The target was an addiction module toxin of the RelE/StbE family, from Bacteroidales.

Target sequence: MRIVWTEQAQEDMDKIYAFWHLQNAQYAVKLYNSFINEAERLLSFPQIGQLENLLQHRSENFRSLVINEHNKLIYTVEGEDIVIHMVWDCRQNPKKLIKKV

Starting antibody Fv, with heavy chain (HC) and light chain (LC) each numbered sequentially: VH: EVQLQESGPSLVKPSQTLSLTCSVTGDSITNNGWSWIRKFPGNKLEYMGYISNEDKTAYHPSLKSRISITRDTSKNQHYLQLSSVTTEDTATYYCANFLLNYWGEGTLVTVSA VL: DIVLTQSPATLSVTPGDSVSLSCRASQSVEVILHWYQQKSHESPRLLIKYRTILYSGIPSRFSGSGSGTDFTLSINSVETEDFGMYFCQQYNSLLPTFGGGTKLEIK

Co-folded model of the target and the binder:
Amino acid sequence: MRIVWTEQAQEDMDKIYAFWHLQNAQYAVKLYNSFINEAERLLSFPQIGQLENLLQHRSENFRSLVINEHNKLIYTVEGEDIVIHMVWDCRQNPKKLIKKV
Amino acid sequence: EVQLQESGPSLVKPSQTLSLTCSVTGDSITNNGWSWIRKFPGNKLEYMGYISNEDKTAYHPSLKSRISITRDTSKNQHYLQLSSVTTEDTATYYCANFLLNYWGEGTLVTVSA
Amino acid sequence: DIVLTQSPATLSVTPGDSVSLSCRASQSVEVILHWYQQKSHESPRLLIKYRTILYSGIPSRFSGSGSGTDFTLSINSVETEDFGMYFCQQYNSLLPTFGGGTKLEIK
Repeated sequence: MRIVWTEQAQEDMDKIYAFWHLQNAQYAVKLYNSFINEAERLLSFPQIGQLENLLQHRSENFRSLVINEHNKLIYTVEGEDIVIHMVWDCRQNPKKLIKKV
Repeated sequence: EVQLQESGPSLVKPSQTLSLTCSVTGDSITNNGWSWIRKFPGNKLEYMGYISNEDKTAYHPSLKSRISITRDTSKNQHYLQLSSVTTEDTATYYCANFLLNYWGEGTLVTVSA
Repeated sequence: DIVLTQSPATLSVTPGDSVSLSCRASQSVEVILHWYQQKSHESPRLLIKYRTILYSGIPSRFSGSGSGTDFTLSINSVETEDFGMYFCQQYNSLLPTFGGGTKLEIK
């Protein structure tokens, strides 16, 4: 098993990191370590994230892993790959999630 | 595809102000923060500072008294000004996005009398 | 400032060799460590983000490892286009800093 971060997921992490770094660099670093460390747990527990209700109509079986009260990872298990498709801020309009995947 | 290109003089005299422009294509500069980096002879890289998508700036402490980074959203450009230059400011200057994923081609600026 | 010390300064190899480049930080940068390649007359090119994440379009012969203060960039079976400078960069602080670089050159 390996973790693959799509270009979209990497951009999402970058935007979140840049936003928080300007306000509180220490928090931005803590947040990024959380993203990486929690994603690495998927190597042992690939189905720990719940199926994403807003995307259940999709055949990919998208799952979400909550990182903190504001952020979650949207991922799929694709053979030996755990593909992280995006990092989502739970305070955003949920219809934007459907458009981004 | 986001592309960055630096422009400005290749030769600047000591005590003058170095002024460089970064032209951005493929995205609006309002969607990102923007950085300036320089590479000295001998391959040493120095991060100079950035401007955010909300016009907030942060600068390297050694440059803070001499540096200004600004932008013009109507031209989709951002700018570096470095005042009171010396020969120690001779370097290749790069612009990049905030997190340094995309870099311009770089422009060599020589400071000499 | 967080100082990044890269070693060796120069590494001479034959195409096909596998190599490892070291980056050591003066204090923990946790996972916020990135690797760049710069060939002659080109701008820096991002290779690896956050220690281990391969950037889009980068060949799989590149990989990264480490954490905290001690990081490694590995190139499995060096190709002729891989010769050039390699820099590590941290962003675990308000402003990022770069290592001094390792020159990968043909033997």

Nothing was measured at the bench, and all structures and effects on binding are model predictions.

The first mutant carried LC Y91→V, in CDR-L3. Predicted binding was unchanged. The tyrosine had packed against target H21 and made a backbone hydrogen bond to target Y17, whereas valine only grazed target Y17 and V29. Nearby, LC I32 gained packing on target V29, which may have offset the loss. The starting design remained the current lead.

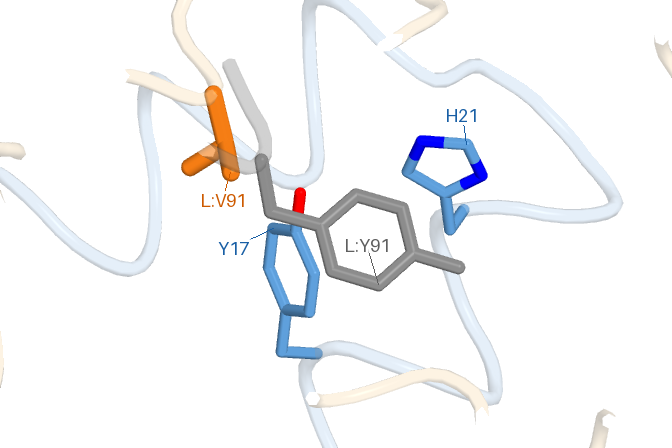
LC Y91→V beside target Y17 and H21, with the old side chain in gray, the new one in orange and target residues in blue. These views use one predicted model apiece and draw its polar contacts as dashes; the text goes by what most predictions agree on, which may be fewer bonds.

LC Y55→F, in CDR-L2, left predicted affinity about the same. Both rings sat at the edge of the interface, in marginal contact with target Q10. The replacement removed only a hydroxyl, which appeared to contribute little there, and it was not kept.

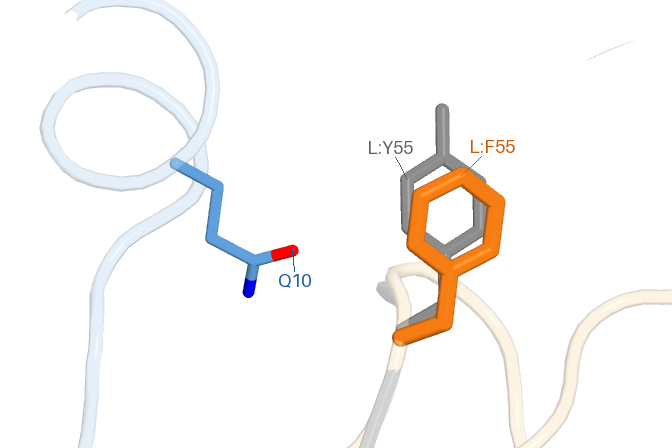
LC Y55→F beside target Q10.

With LC Y55→T and LC N92→L together, predicted binding was unchanged. Threonine brushed target Q10 as the tyrosine had, and leucine took over the asparagine's packing against target V29. Elsewhere, LC K49 gained a hydrogen bond to target Q10, while LC V31 lost its packing on target N33. These shifts may have balanced out, and neither replacement was retained.

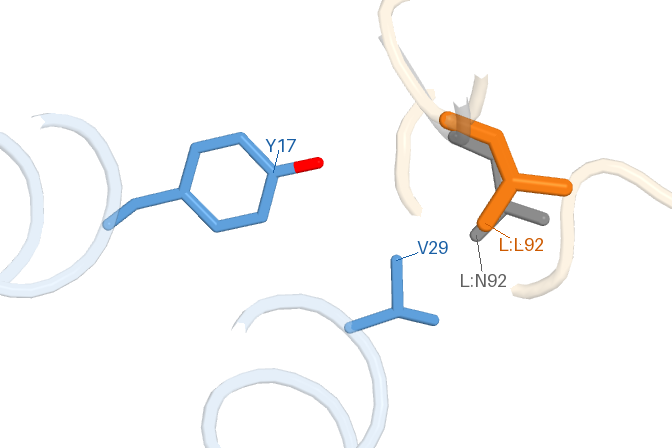
LC N92→L beside target Y17 and V29.

The next mutant paired HC F98→L, in CDR-H3, with LC N92→A. Predicted binding was stronger, and this became the current lead. The phenylalanine had rested on target A18 and H21, while leucine met target L22 instead, a natural pairing of aliphatic side chains. Alanine gave up the asparagine's packing and lay lightly against target Y17, H21, A25 and V29. Meanwhile, LC E30 and LC I32 gained packing on target V29, and LC Y50 on target Y17. The smaller side chains may have let the loops settle closer to the helices, although neither replacement was tested alone.

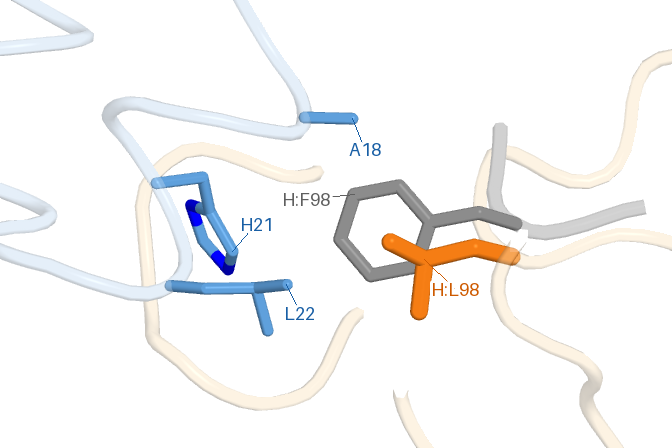
HC F98→L beside target A18, H21 and L22.

Combining LC I32→L in CDR-L1 with LC I53→V in CDR-L2 gave lower predicted affinity. Leucine kept the isoleucine's contacts with target Y17, V29 and Y32. The shorter valine still packed on target W5 and Q10 but no longer reached target I36. Packing was also lost between LC V31 and target Y32 and between LC Y50 and target Y17, as was the backbone hydrogen bond from LC S93 to target H21. New packing of LC Y91 on target Y17 and LC L94 on target H21 apparently did not compensate. Both isoleucines stayed, as this hydrophobic surface seemed sensitive to side-chain shape.

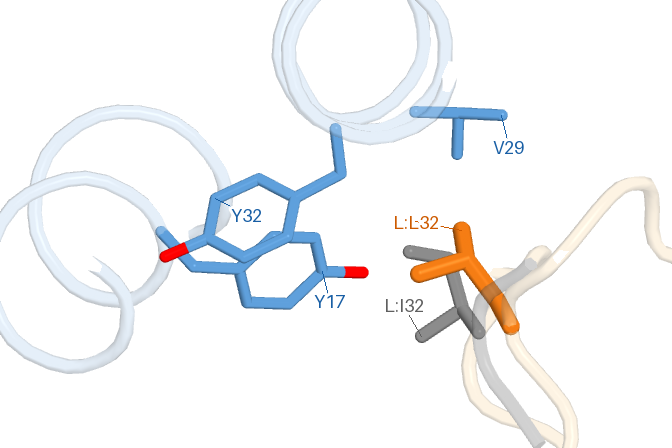
LC I32→L beside target Y17, V29 and Y32.

For HC S52→V in CDR-H2 together with LC Y91→P, predicted binding was much weaker. Valine packed against target L22, which serine had only skimmed. Proline, however, lost the tyrosine's packing on target H21 and its backbone hydrogen bond to target Y17. HC L99 also came away from target A18, and the CDR-L1 contacts rearranged. Valine at LC 91 had earlier shed the same interactions without penalty, so proline's constraint on the loop backbone was a plausible cause, though the pair did not isolate it. The mutant was dropped.

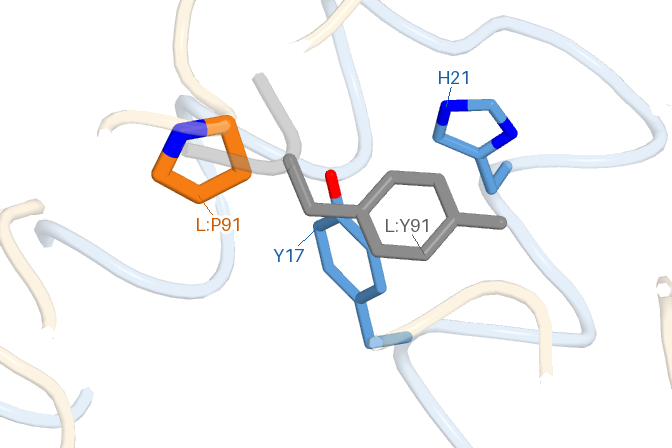
LC Y91→P beside target Y17 and H21.

LC L54→H, in CDR-L2, made no appreciable difference to predicted binding. This position hydrogen-bonded to target Q10 through the backbone, and the bond survived the exchange of a hydrophobic side chain for a polar ring. Neighboring LC I53 picked up packing on target M13, with no evident benefit. The current lead kept its leucine.

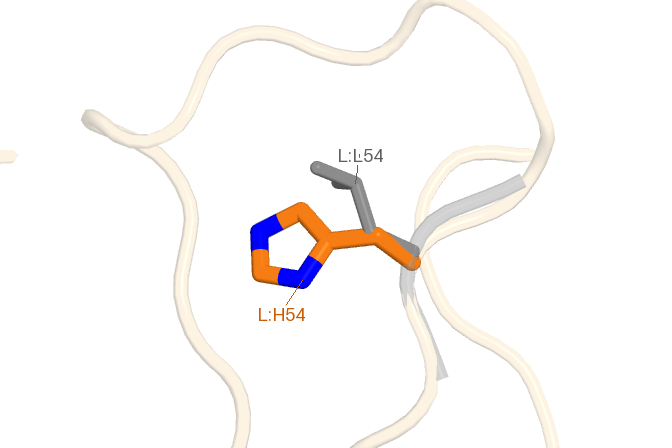
LC L54→H, with no target residue near enough to be drawn.

Predicted binding was reduced when HC Y50→W in CDR-H2 was combined with HC L98→G. Tryptophan packed on target L22 as tyrosine had, but glycine, having no side chain, lost the leucine's hold on that same residue and made no lasting target contact. LC K49 gained packing on target Q10. Poorer hydrophobic cover for target L22 or a looser CDR-H3 could explain the result, though the bulkier tryptophan may also have contributed. Neither replacement was carried forward.

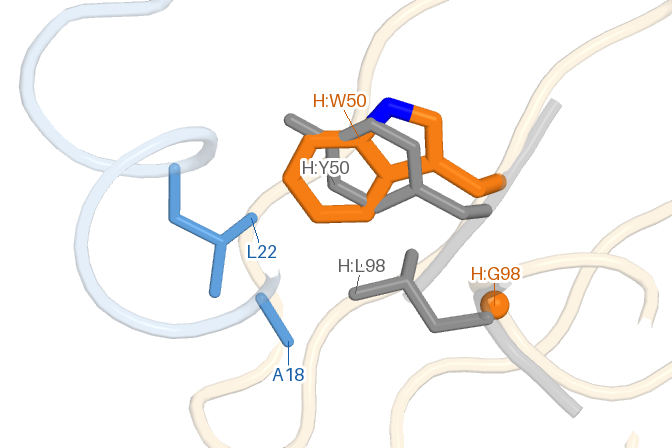
HC Y50→W and HC L98→G beside target A18 and L22.

The single replacement HC S52→T left predicted affinity essentially level. Threonine's extra methyl group turned a glancing contact with target L22 into packing. HC Y50 and HC L98 already lay against that leucine, so further cover probably added little. Serine was retained.

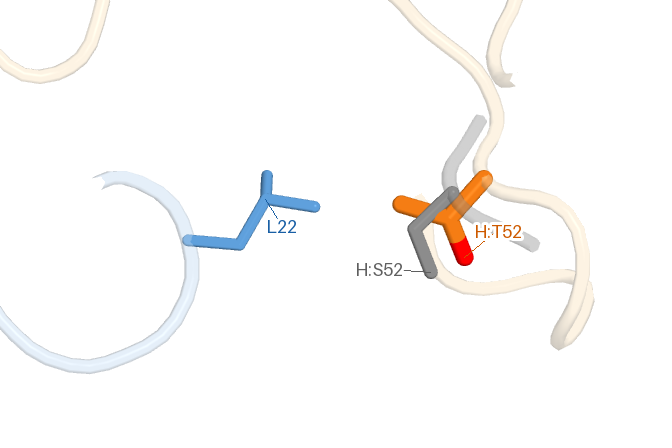
HC S52→T beside target L22.

A mutant with LC Y50→Q in CDR-L2 and LC Y91→S had much lower predicted affinity and was discarded. In the current lead, LC Y50 packed against target M13, Y17, Y32 and I36 and hydrogen-bonded to target D14. Glutamine packed only on target Y32 and I36, and its hydrogen bond went to target Y32. Serine at LC 91 preserved the backbone bond to target Y17 but lost the packing on target H21. LC E30, V31 and I32 also gave up packing on target V29, Y32 and Y17, respectively. Removing both rings probably left this hydrophobic face poorly filled.

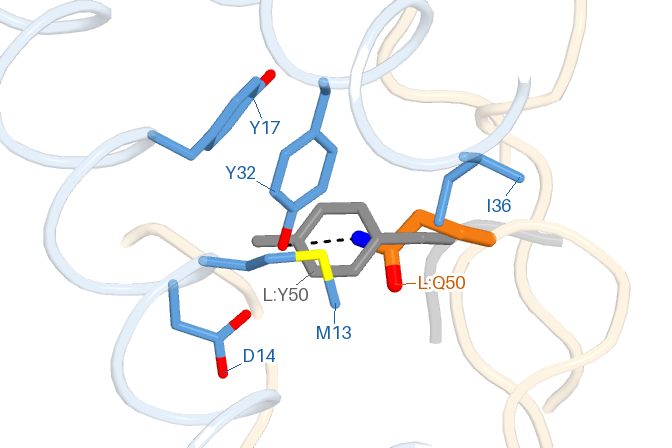
LC Y50→Q beside target M13, D14, Y17, Y32 and I36.

LC I32→L was then combined with LC A92→N, and predicted binding was sharply reduced. This time leucine held target V29 and Y32 but lost target Y17, as did LC Y50. Asparagine traded the alanine's light contacts for equally faint ones with target V29 and N33. A backbone hydrogen bond from LC V31 to target N33 and packing of HC S52 on target L22 appeared, but did not rescue the mutant. Both mutants containing LC I32→L had thus lost the packing of LC Y50 on target Y17, suggesting that this contact mattered. The current lead stood.

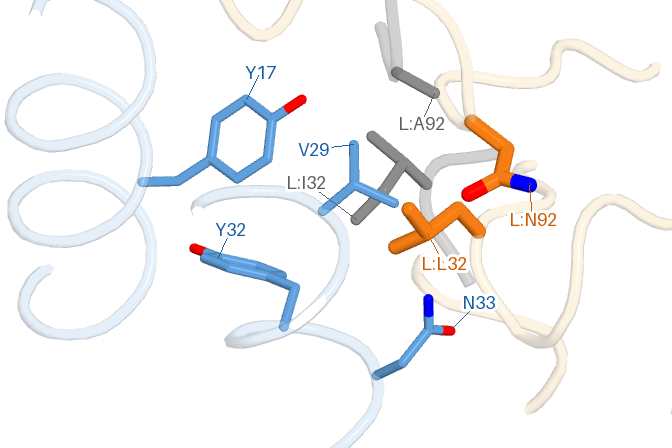
LC I32→L and LC A92→N beside target Y17, V29, Y32 and N33.

With LC E30→G alone, in CDR-L1, predicted binding was improved, making this mutant the current lead. Glutamate had packed against target V29 and N33, which glycine scarcely touched, and adjacent LC V31 regained the backbone hydrogen bond to target N33 seen in the starting design. Glycine may have let the loop approach the helix more comfortably, while avoiding the cost of partly burying a charge beside a valine. The hydrogen bond was unlikely to be the whole explanation, since it had also appeared in mutants with much weaker predicted binding.

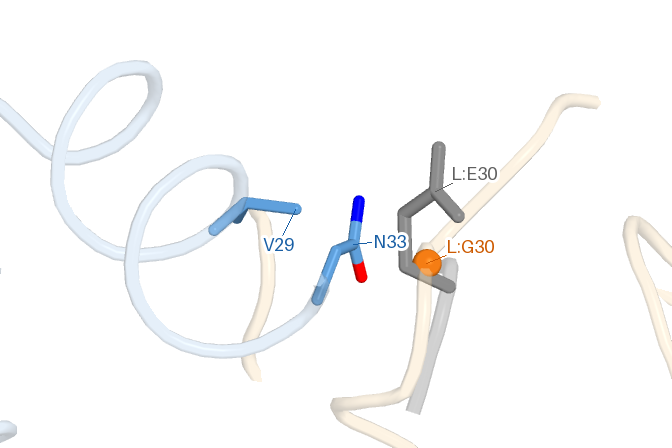
LC E30→G beside target V29 and N33.

The pair LC G30→Q and LC A92→L made predicted binding far weaker. Both larger side chains packed on target V29, where glycine and alanine had made only light contact, and glutamine hydrogen-bonded to target N33. At the same time, LC V31 lost both its packing and its backbone bond with target N33. The added bulk may have held CDR-L1 away from the helix. Leucine at LC 92 had been tolerated in an earlier background, so it could not be blamed in isolation. Glycine and alanine were kept.

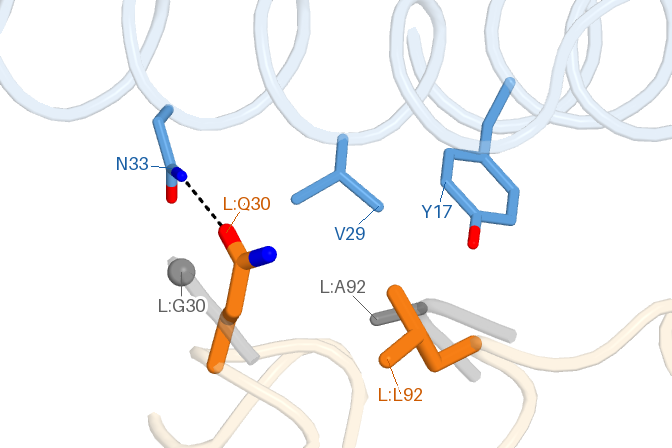
LC G30→Q and LC A92→L beside target Y17, V29 and N33.

LC T52→S, in CDR-L2, gave higher predicted affinity, and the mutant became the current lead. Threonine and serine both made only marginal contact with target I36 and E40, so the contacts did not explain the gain. Removing the methyl group may have eased the local loop conformation.

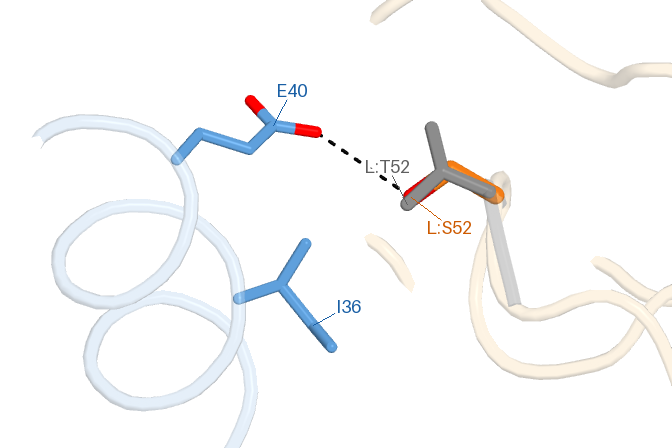
LC T52→S beside target I36 and E40.

After LC Y50→R, predicted binding was greatly reduced. Arginine formed a salt bridge with target D14 and both packed against and hydrogen-bonded to target Y32, but it lost the tyrosine's packing on target M13, Y17 and I36. LC V31 and LC I53 also lost target I36, and the backbone bond from LC L54 to target Q10 disappeared. As a lone replacement, it suggested that a flexible, charged side chain could not stand in for the aromatic ring here, even with an acidic partner in reach. It was not adopted.

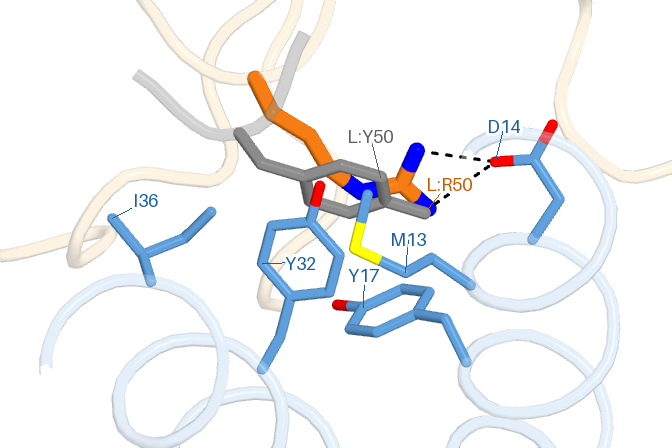
LC Y50→R beside target M13, D14, Y17, Y32 and I36.

The best design overall carried HC F98→L, LC E30→G, LC T52→S and LC N92→A. Its predicted binding was much stronger than that of the starting design, and its interface was modelled with confidence.

Final sequences: VH: EVQLQESGPSLVKPSQTLSLTCSVTGDSITNNGWSWIRKFPGNKLEYMGYISNEDKTAYHPSLKSRISITRDTSKNQHYLQLSSVTTEDTATYYCANLLLNYWGEGTLVTVSA VL: DIVLTQSPATLSVTPGDSVSLSCRASQSVGVILHWYQQKSHESPRLLIKYRSILYSGIPSRFSGSGSGTDFTLSINSVETEDFGMYFCQQYASLLPTFGGGTKLEIK

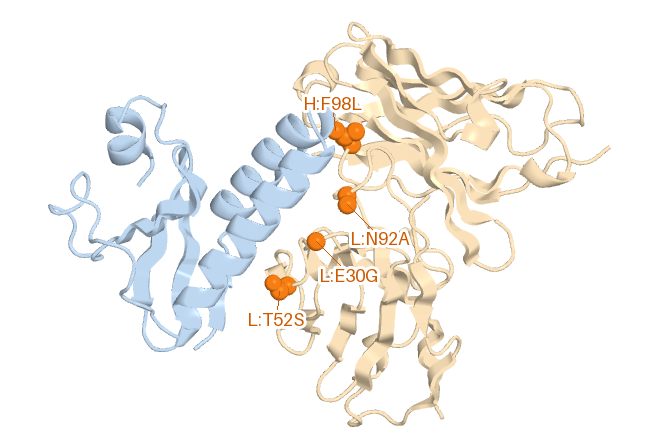
The whole final complex, with the target in pale blue, the binder in pale orange and the side chains that differ from the start as orange spheres.

Overall, the predictions favored a close, largely hydrophobic fit to the target's helices. At its center was tyrosine at LC 50, spanning target M13, Y17, Y32 and I36 while hydrogen-bonding to target D14. Around it, they favored keeping isoleucine at LC 32 against target Y17, V29 and Y32, and at LC 53 against target W5, Q10 and I36, with LC V31 lying along target Y32, N33 and I36. The heavy chain supplied hydrophobic cover, with HC Y50 and L98 on target L22 and HC L99 on target D14 and A18.

Polar contacts completed the modelled interface, although most were not tested directly. LC K49 and LC R51 formed salt bridges with target D14 and E40, respectively, and HC N101 hydrogen-bonded to target D14. Backbone hydrogen bonds tied LC V31 to target N33, LC L54 to target Q10, and CDR-L3 to target Y17 and H21.

Small side chains were favored at the margins: glycine at LC 30, serine at LC 52 and, with less certainty, alanine at LC 92. The replacements tried at LC 54 and LC 55, threonine at HC 52 and valine at LC 91 offered no predicted gain. The clearest thing to avoid was exchanging the LC 50 ring for a flexible polar or charged side chain. On the evidence of paired replacements, the predictions also argued against proline at LC 91, glycine at HC 98, reshaping the isoleucines at LC 32 and LC 53, and crowding target V29 and N33 with larger side chains at both LC 30 and LC 92.